# Side-chain substitutions in a minibinder against an Fe2OG dioxygenase domain

The site on this Fe2OG dioxygenase domain-containing protein combines strands rich in aromatic and aliphatic side chains with loops bearing both positive and negative charges. A binder must cover the nonpolar surface while compensating any polar groups that it strips of water.

Target sequence: MINLEKIARHHLHHQPFRWAQVDGLYSPQDAAALAETYPCDHFKVVKGYGGEKDYEYEARQLIAMTTGQVVNPQALSPHWMALAQDLRSSAYRQALSALTGLDLSVAPMEVNLFHYGPGANLGPHPDLADKVVTHILYFNDSWNPARGGCLQILGSRDPDSVFEQIPPVVGNSAVLVRSDTSWHAVSRVVDDSPVSRRSITVTFYRPGSTSSMWPEGDDTPLHDYSPHRQGVTHGGAGWYA

Starting minibinder, 64 residues: MELSEEDEEAERETAAAFYEFLQDNPDLSSKEAIERFQQDPNFAELAKGRGELLRLFFFIRNMV

Structure prediction before any mutation:
């Protein structure tokens, strides 16, 4: 499913740090199916606090680091199952290793899905030293950049130091190589956005690292903030259109 | 979980302080960052009993 040559033959930028935008990851048919069938189950609500603003995210595991297995595979569409199996493959790790010049063949890895609604953002940060490489894949069928929700590549911790922006459109992706200067952010999704930002992160860690901590909470259905999609449920109280 | 306004304000203060702490200490692991923040005399009282909040902060940072 994933066009691994798009990854393997790509080159990192070296300014302001090592990163790349890699697009064209899927056939047009697979891209459309992945966007349409983005998982809608086993999401948990996660709150952001403090300097990163008070807002709520929705997050779901796709591949657990501890087991290396797909989480809740029975709920995935055939396209999402195929994507998950590609992400578990040695060929995917080889493609990212070729792009980054780092050996990711046995690095601890996890994959998580994220859903940013109106008001959601992530302030400037360089990631913790535990991380080595992050590959962020996007799943909106279209996106107006005026809505925010773009990954921002930053020259420094200054939020105005924007070097480049990457919109969350399906088939697009970003690769970040962690350093003490690998500053990045996600711009705020506007309060009246009719759609949410949809992504996954594939995170590679240093040996011996533990996964991120999942907050306690009930699973909630994925909800779309589009007015045209309200009233349709996926096993919940009308969170999805 | 229901928190009083006082508890919610204290959580926001803790998260804001920890955010600035992380920005000033980018070379720490998640474990080291939490341990140092909780042991720092300037933050220890603010961070008291908030270990789950601090760990949640790193979960949120995976949401790029």
């Amino acid at each position: 499913m994933i066009n691994l040559e798009k990854i393997a033959r790509h080159h990192l930028h070296h300014q302001p740090f090592r990163w790349a935008q890699v697009d064209g990851l899927y056939s047009p048919q697979d891209a459309a199916a992945l966007a349409e069938t983005y998982p809608c189950d086993h999401f948990k609500v996660v709150k952001g606090y403090g300097g990163e603003k008070d807002y709520e995210y929705e997050a779901r595991q796709l591949i657990a680091m501890t087991t290396g297995q797909v989480v809740n595979p029975q709920a995935l569409s055939p396209h999402w199952m195929a994507l998950a199996q590609d992400l578990r493959s040695s060929a995917y790790r080889q493609a990212l290793s070729a792009l980054t010049g780092l050996d990711l063949s046995v690095a601890p890895m996890e994959v998580n899905l994220f859903h940013y609604g109106p008001g959601a953002n992530l302030g400037p940060h360089p990631d913790l030293a535990d991380k080595v490489v992050t590959h962020i894949l996007y799943f909106n069928d279209s996106w107006n950049p005026a809505r925010g929700g773009c990954l921002q590549i930053l020259g420094s911790r200054d939020p105005d130091s924007v070097f480049e922006q990457i919109p969350p459109v399906v088939g697009n992706s970003a690769v970040l190589v962690r350093s003490d200067t690998s500053w990045h952010a996600v711009s705020r999704v506007v309060d009246d956005s009719p759609v949410s930002r949809r992504s996954i992160t594939v995170t590679f860690y240093r040996p011996g690292s533990t996964s991120s901590m999942w907050p306690e909470g009930d699973d909630t259905p994925l909800h779309d903030y589009s007015p045209h999609r309200q009233g349709v449920t996926h096993g919940g109280a009308g969170w999805y259109a | 979980m229901e928190l009083s306004e006082e508890d919610e304000e204290a959580e926001r203060e803790t998260a804001a302080a920890f955010y600035e702490f992380l920005q000033d200490n980018p070379d720490l692991s998640s474990k080291e960052a939490i341990e140092r923040f909780q042991q720092d005399p300037n933050f220890a009282e603010l961070a008291k009993g908030r270990g789950e909040l601090l760990r949640l902060f790193f979960f949120i940072r995976n949401m790029v």

All structures and outcomes here are computed, and none has been confirmed by experiment. Each variant is made from, and compared with, the best design so far, called the parent.

1. Glutamine 23 to aspartate in helix 1 is combined with isoleucine 60 to phenylalanine in helix 3. The starting design has no reliable placement on the target, so neither old residue has assignable contacts. Relative to the parent, the pair weakens the predicted association and is dropped. The variant is also poorly placed, leaving no contacts to explain the loss.

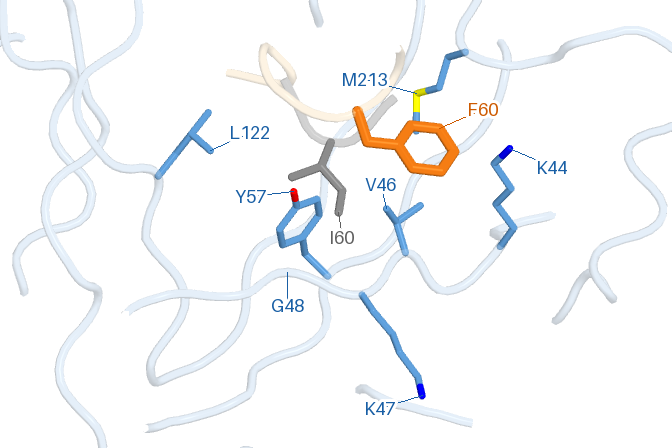
Isoleucine 60 to phenylalanine, with the old side chain gray, the new one orange, and target residues including Val46 and Tyr57 blue. These views use one predicted model apiece and draw its polar contacts as dashes; a bond that most other predictions lack is treated as absent in the text.

2. Alanine 16 to tyrosine in helix 1 accompanies two loop substitutions, proline 26 to tyrosine and valine 64 to threonine. Computed affinity is diminished, and the starting design remains the parent. With the binding geometry still uncertain, the loss cannot be traced to any one position.

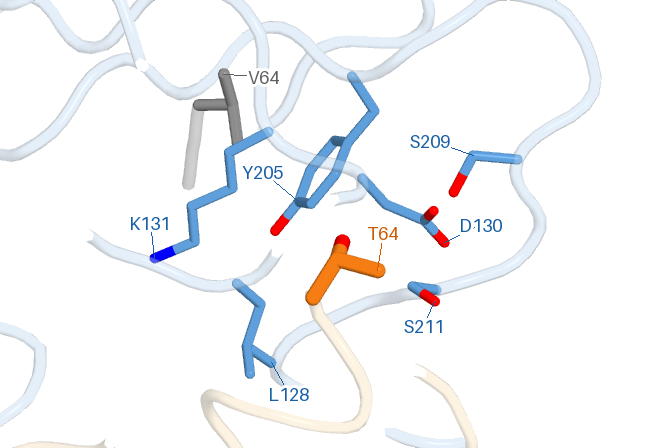
Valine 64 to threonine near target Asp130, Lys131 and Tyr205, with the old binder superimposed on the new pose.

3. Arginine 61 to glutamine changes a helix 3 residue whose contacts are likewise undefined. The substitution is expected to raise affinity greatly, and this variant becomes the parent. The binder now takes a well-defined position, with Gln61 resting against target His125 and making a backbone hydrogen bond to it. Arginine may be too long for this space, or its charge may be unwelcome near target Lys131.

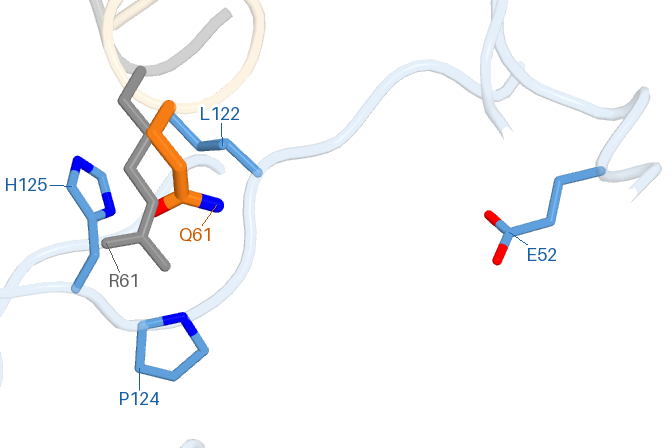
Arginine 61 to glutamine, with target Leu122, Pro124 and His125.

4. Glutamate 20 to aspartate, serine 30 to tyrosine and asparagine 62 to glutamine alter helices 1, 2 and 3, respectively. In the parent, Glu20 forms a salt bridge with target Arg157, the Ser30 backbone bonds to target Asp130, and Asn62 hydrogen-bonds to target Lys131 while touching Met213. Together they greatly weaken the modelled association and are discarded. The binder loses its defined placement. Altered reach at 20 or added bulk at 30 or 62 could be responsible.

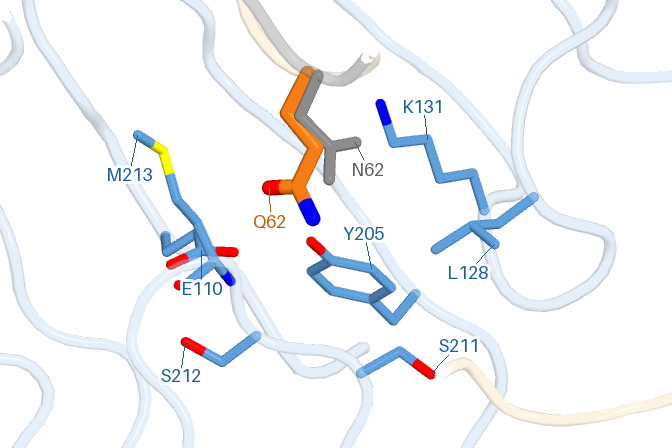
Asparagine 62 to glutamine, with target Lys131, Tyr205 and Met213.

5. Aspartate 27 to isoleucine is paired with asparagine 62 to arginine. The binder's loop residue Asp27 lies near the like charge of target Asp180, while Asn62 engages target Lys131 and Met213. Predicted affinity falls far below that of the parent, which is kept. No dependable complex emerges. Repulsion between the new arginine and target Lys131 is plausible, although that substitution is not tested alone.

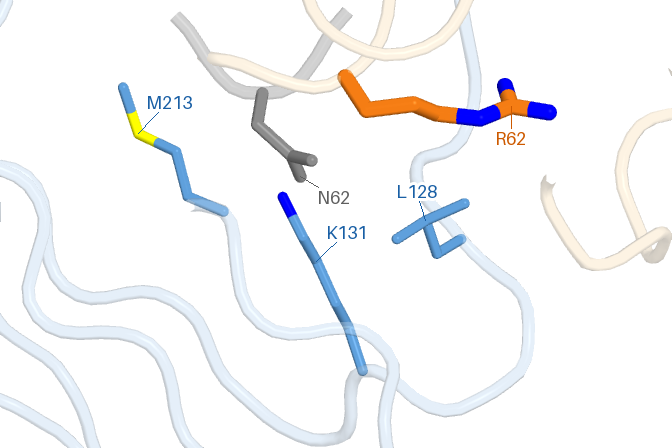
Asparagine 62 to arginine, with target Leu128, Lys131 and Met213.

6. Glutamate 2 to aspartate accompanies glutamine 61 to arginine. Glu2, near the binder's amino terminus, has no persistent partner, whereas Gln61 contacts target His125. The pair is expected to lower affinity sharply and is rejected. Placement becomes uncertain again, mirroring variant 3 and pointing to arginine as the likely cause.

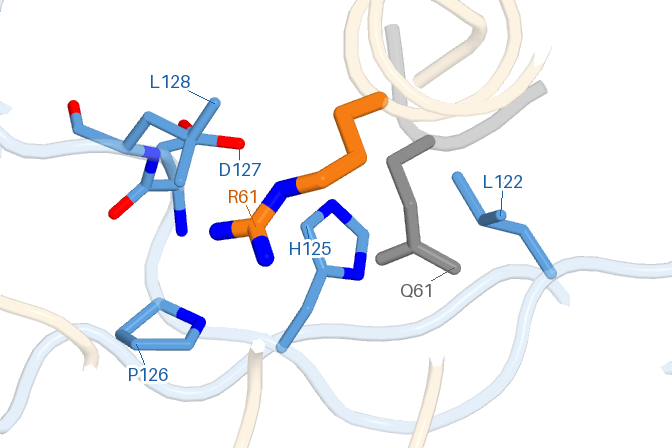
Glutamine 61 to arginine, with target His125, Asp127 and Leu128.

7. Glutamate 20 to asparagine neutralizes and shortens the helix 1 side chain paired with target Arg157. Relative to the parent, this weakens the predicted association, so glutamate stays. Asn20 only grazes the arginine. Binder Gln23 now leans against it, but apparently cannot make up for the lost salt bridge.

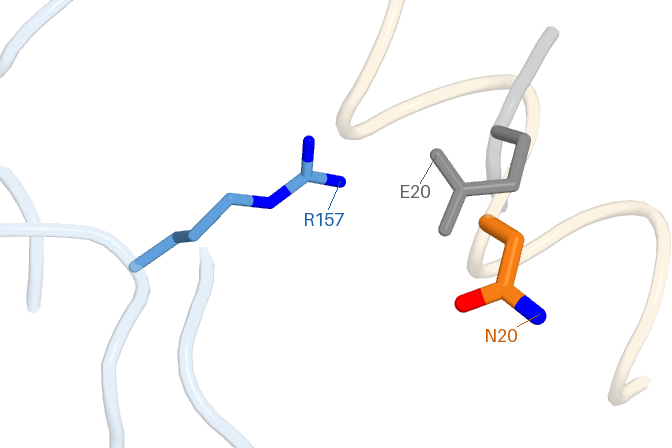
Glutamate 20 to asparagine, with target Arg157.

8. Aspartate 27 to histidine and serine 29 to threonine both alter the loop after helix 1. Asp27 sits close to target Asp180, and Ser29 brushes target Asp130 and Arg206. Computed affinity improves, and both substitutions are carried forward. His27 lightly contacts target Ala129 and Asp180, while Thr29 settles against target Asp130. Relief of charge repulsion, packing by threonine's extra methyl group, or both may account for the gain.

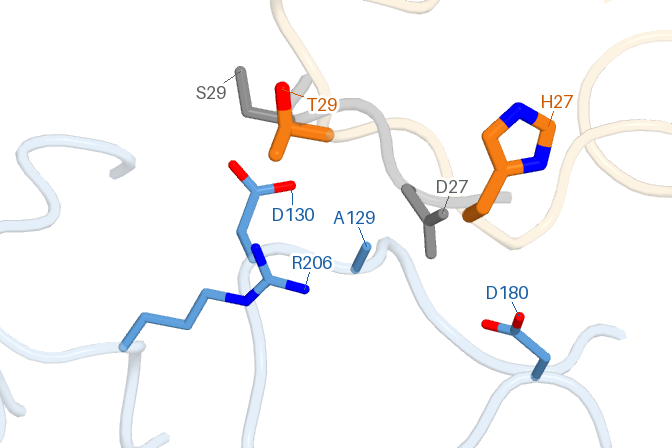
Serine 29 to threonine and aspartate 27 to histidine, with target Ala129, Asp130, Asp180 and Arg206.

9. Glutamine 23 to tyrosine replaces a helix 1 amide that hydrogen-bonds to the backbone of target Pro124 and lies against target Arg157 and Trp183. The substitution is expected to lower affinity and is not kept. Tyr23 preserves the packing but loses the hydrogen bond, so the ring probably adds awkward bulk with nothing in return.

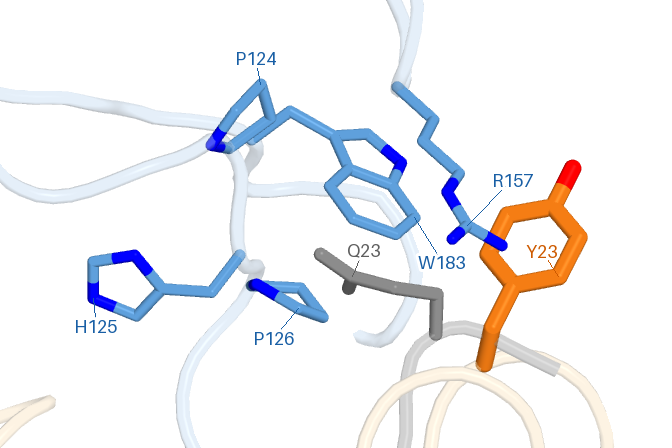
Glutamine 23 to tyrosine, with target Pro124, Arg157 and Trp183.

10. Asparagine 62 to leucine changes a residue that bonds to target Lys131 through its side chain and Thr201 through its backbone, and touches Met213. The modelled association is essentially unaltered, and the parent stands. Leu62 loses both bonds but packs against target Phe114, Lys131, Thr203 and Met213. Nonpolar contact from a similarly sized side chain seems to offset the lost polar interactions.

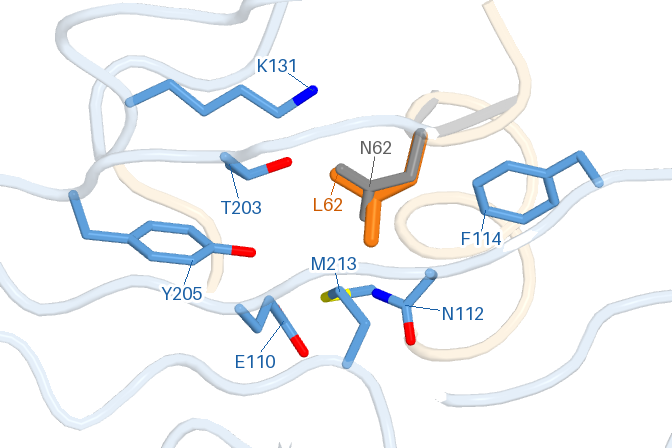
Asparagine 62 to leucine, with target Phe114, Lys131, Thr203 and Met213.

11. Proline 26 to phenylalanine in the loop joins phenylalanine 59 to isoleucine in helix 3. Pro26 touches target Asp180 and makes a backbone bond to Arg178, while Phe59 lies against target Val46, Met213 and Trp214. Predicted affinity is diminished, and neither is retained. Phe26 gains contacts with target His125, Pro126, Ala129 and Trp183, but Ile59 no longer reaches target Trp214. Binder Gln23 also leaves target Trp183, and binder Asp24 loses its salt bridge to target Arg157. These losses may outweigh the new loop contacts.

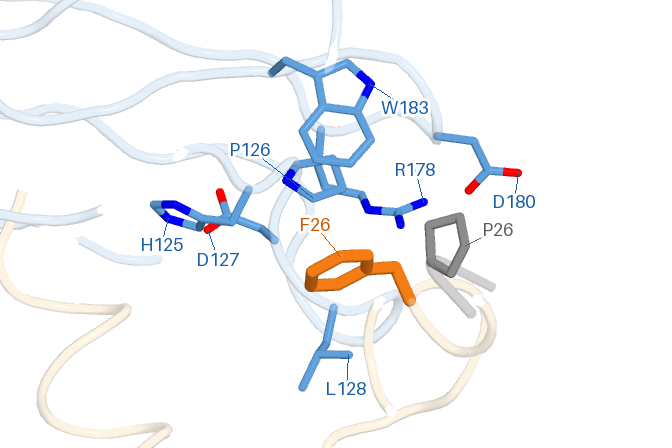
Proline 26 to phenylalanine, with target His125, Pro126, Arg178 and Trp183.

12. Leucine 3 to glutamate places a charge in the binder's amino-terminal loop, where leucine has no lasting target contact. The substitution is expected to leave affinity intact, and the parent is unchanged. Although binder Tyr19 now meets target Gly123, Glu3 itself finds no partner, which probably explains the tolerance.

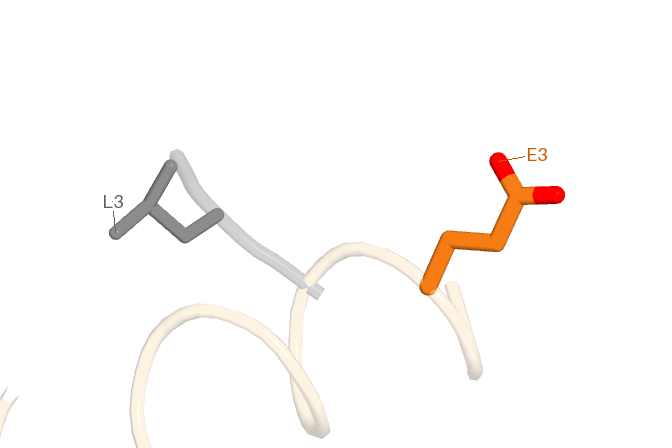
Leucine 3 to glutamate, with the old binder superimposed on the new pose and no target residue near enough to draw.

13. Glutamine 61 to serine shortens the side chain resting on target His125. Relative to the parent, the predicted association is about the same, and glutamine stays. Ser61 gives up that packing but makes backbone hydrogen bonds to target His125 and Lys131. The gain in variant 3 therefore seems to owe more to removing arginine than to anything unique about glutamine.

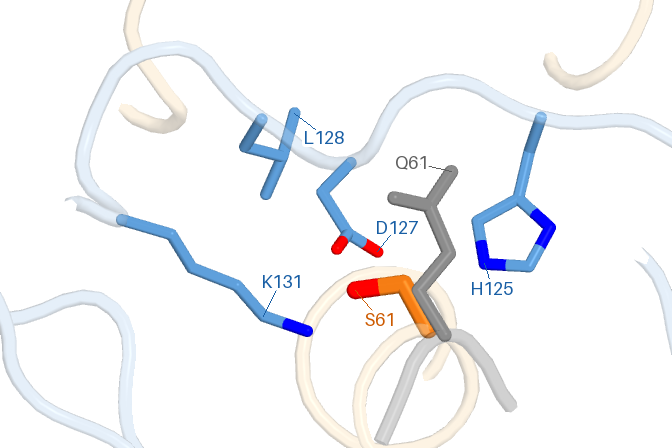
Glutamine 61 to serine, with target His125 and Lys131.

14. Glutamate 8 to tryptophan enlarges a helix 1 residue that only skims target Lys47. Computed affinity is retained, and the substitution is not adopted. Trp8 lies against target Lys47 and Asp54, but covering these charged residues may offer little hydrophobic benefit.

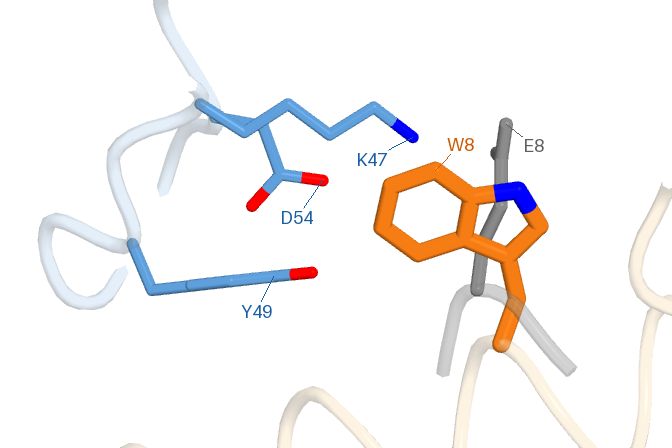
Glutamate 8 to tryptophan, with target Lys47, Tyr49 and Asp54.

15. Phenylalanine 58 to isoleucine replaces a helix 3 ring that contacts target Leu128. This is expected to raise affinity, and the variant becomes the parent. Ile58 keeps the contact and binder Leu22 joins it, although binder Met63 loses its packing against target Tyr116. The smaller side chain may let helices 1 and 3 close more snugly around the target leucine.

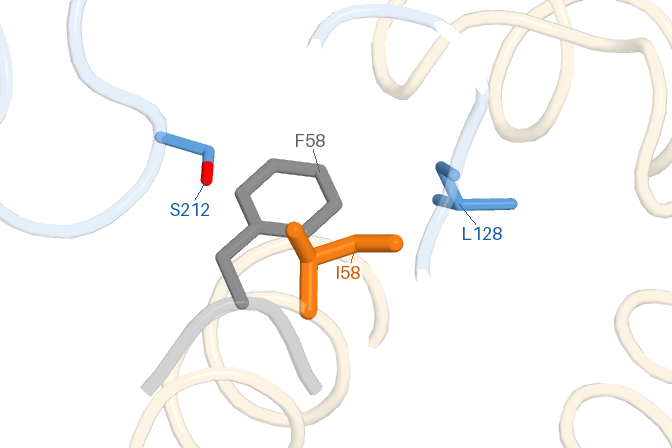
Phenylalanine 58 to isoleucine, with target Leu128 and Ser212.

16. Proline 26 to serine removes the ring from the loop residue that touches target Asp180 and bonds to Arg178. The modelled association is essentially unchanged, so proline remains. Ser26 packs against target Pro126 instead and preserves the bond to Arg178. Because that bond uses the binder's backbone, side-chain identity may matter little to it.

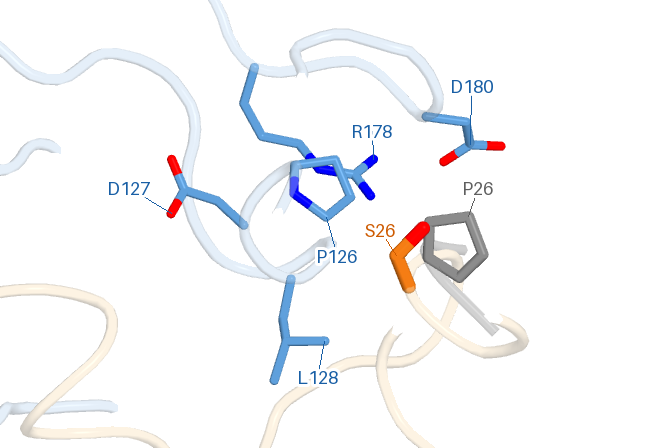
Proline 26 to serine, with target Pro126, Arg178 and Asp180.

17. Glutamine 23 to alanine, histidine 27 to arginine and isoleucine 60 to threonine are made together. Gln23 hydrogen-bonds to target Pro124 and Arg157 and touches Trp183; His27 grazes target Ala129, Arg178 and Asp180; Ile60 rests on target Val46 and Tyr57. Predicted affinity improves, and all three pass into the parent. Ala23 still touches target Trp183, Arg27 remains peripheral, and Thr60 leaves target Val46 but adds a hydrogen bond to Tyr57. Among other shifts, binder Leu56 takes up target Val46, binder Phe59 reaches target Asn112, and binder Tyr19 loses its bond to target Pro124. The new hydroxyl and the repacking may outweigh the lost bonds, but no substitution can be credited alone.

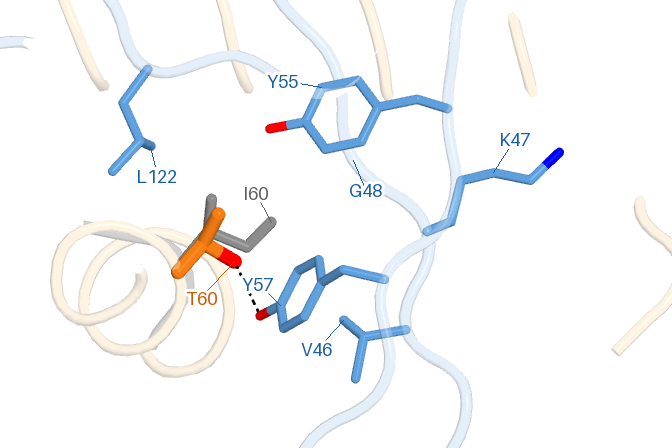
Isoleucine 60 to threonine, with target Val46, Tyr55 and Tyr57.

18. Arginine 27 to histidine reverts the loop residue that skirts target Ala129, Arg178 and Asp180. The substitution is expected to leave affinity intact, and the parent keeps arginine. His27 makes the same glancing contacts, suggesting that the gain in variant 17 comes from position 23, position 60 or both.

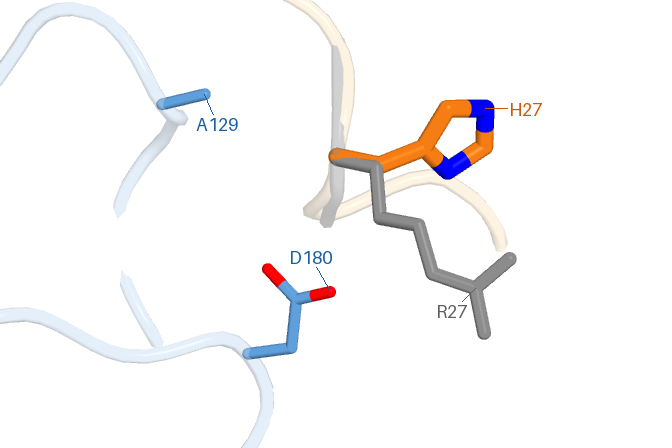
Arginine 27 to histidine, with target Ala129 and Asp180.

Variant 17 is the best design overall, with a confidently modelled interface and far stronger predicted binding than the start. It carries the new residues Ala23, Arg27, Thr29, Ile58, Thr60 and Gln61.

Final sequence: MELSEEDEEAERETAAAFYEFLADNPRLTSKEAIERFQQDPNFAELAKGRGELLRLFIFTQNMV

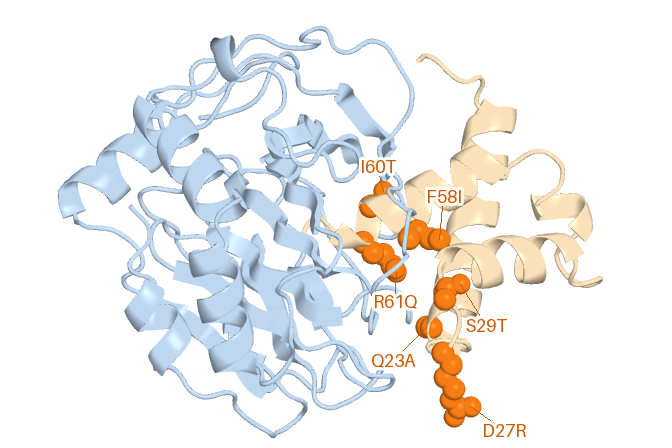
The final complex, with the target pale blue, the binder pale orange, and side chains that differ from the start as orange spheres.

The predictions favor an interface centered on the binder's third helix and tail. They prefer isoleucine over phenylalanine at 58, against target Leu128, and a neutral glutamine or serine at 61, beside target His125. Position 62 accepts asparagine or leucine. The best model also places an aromatic ring at 59 against target Phe114, Met213 and Trp214, and a hydroxyl at 60 beside target Tyr57, although neither is tested alone. Binder Met63 and Val64 add nonpolar packing against the target's strands.

Along helix 1, the predictions favor an acidic partner for target Arg157, supplied by Glu20 in an earlier parent and Asp24 in the final model, and they tolerate a small residue at 23. The following loop holds target Ala129 and Arg178 through its backbone, and histidine or arginine serves equally at 27. The clearest thing to avoid is arginine at 61, followed by tyrosine at 23 and asparagine at 20. Combined substitutions also argue, less firmly, against long side chains at 62 and a negative charge at 27 beside target Asp180.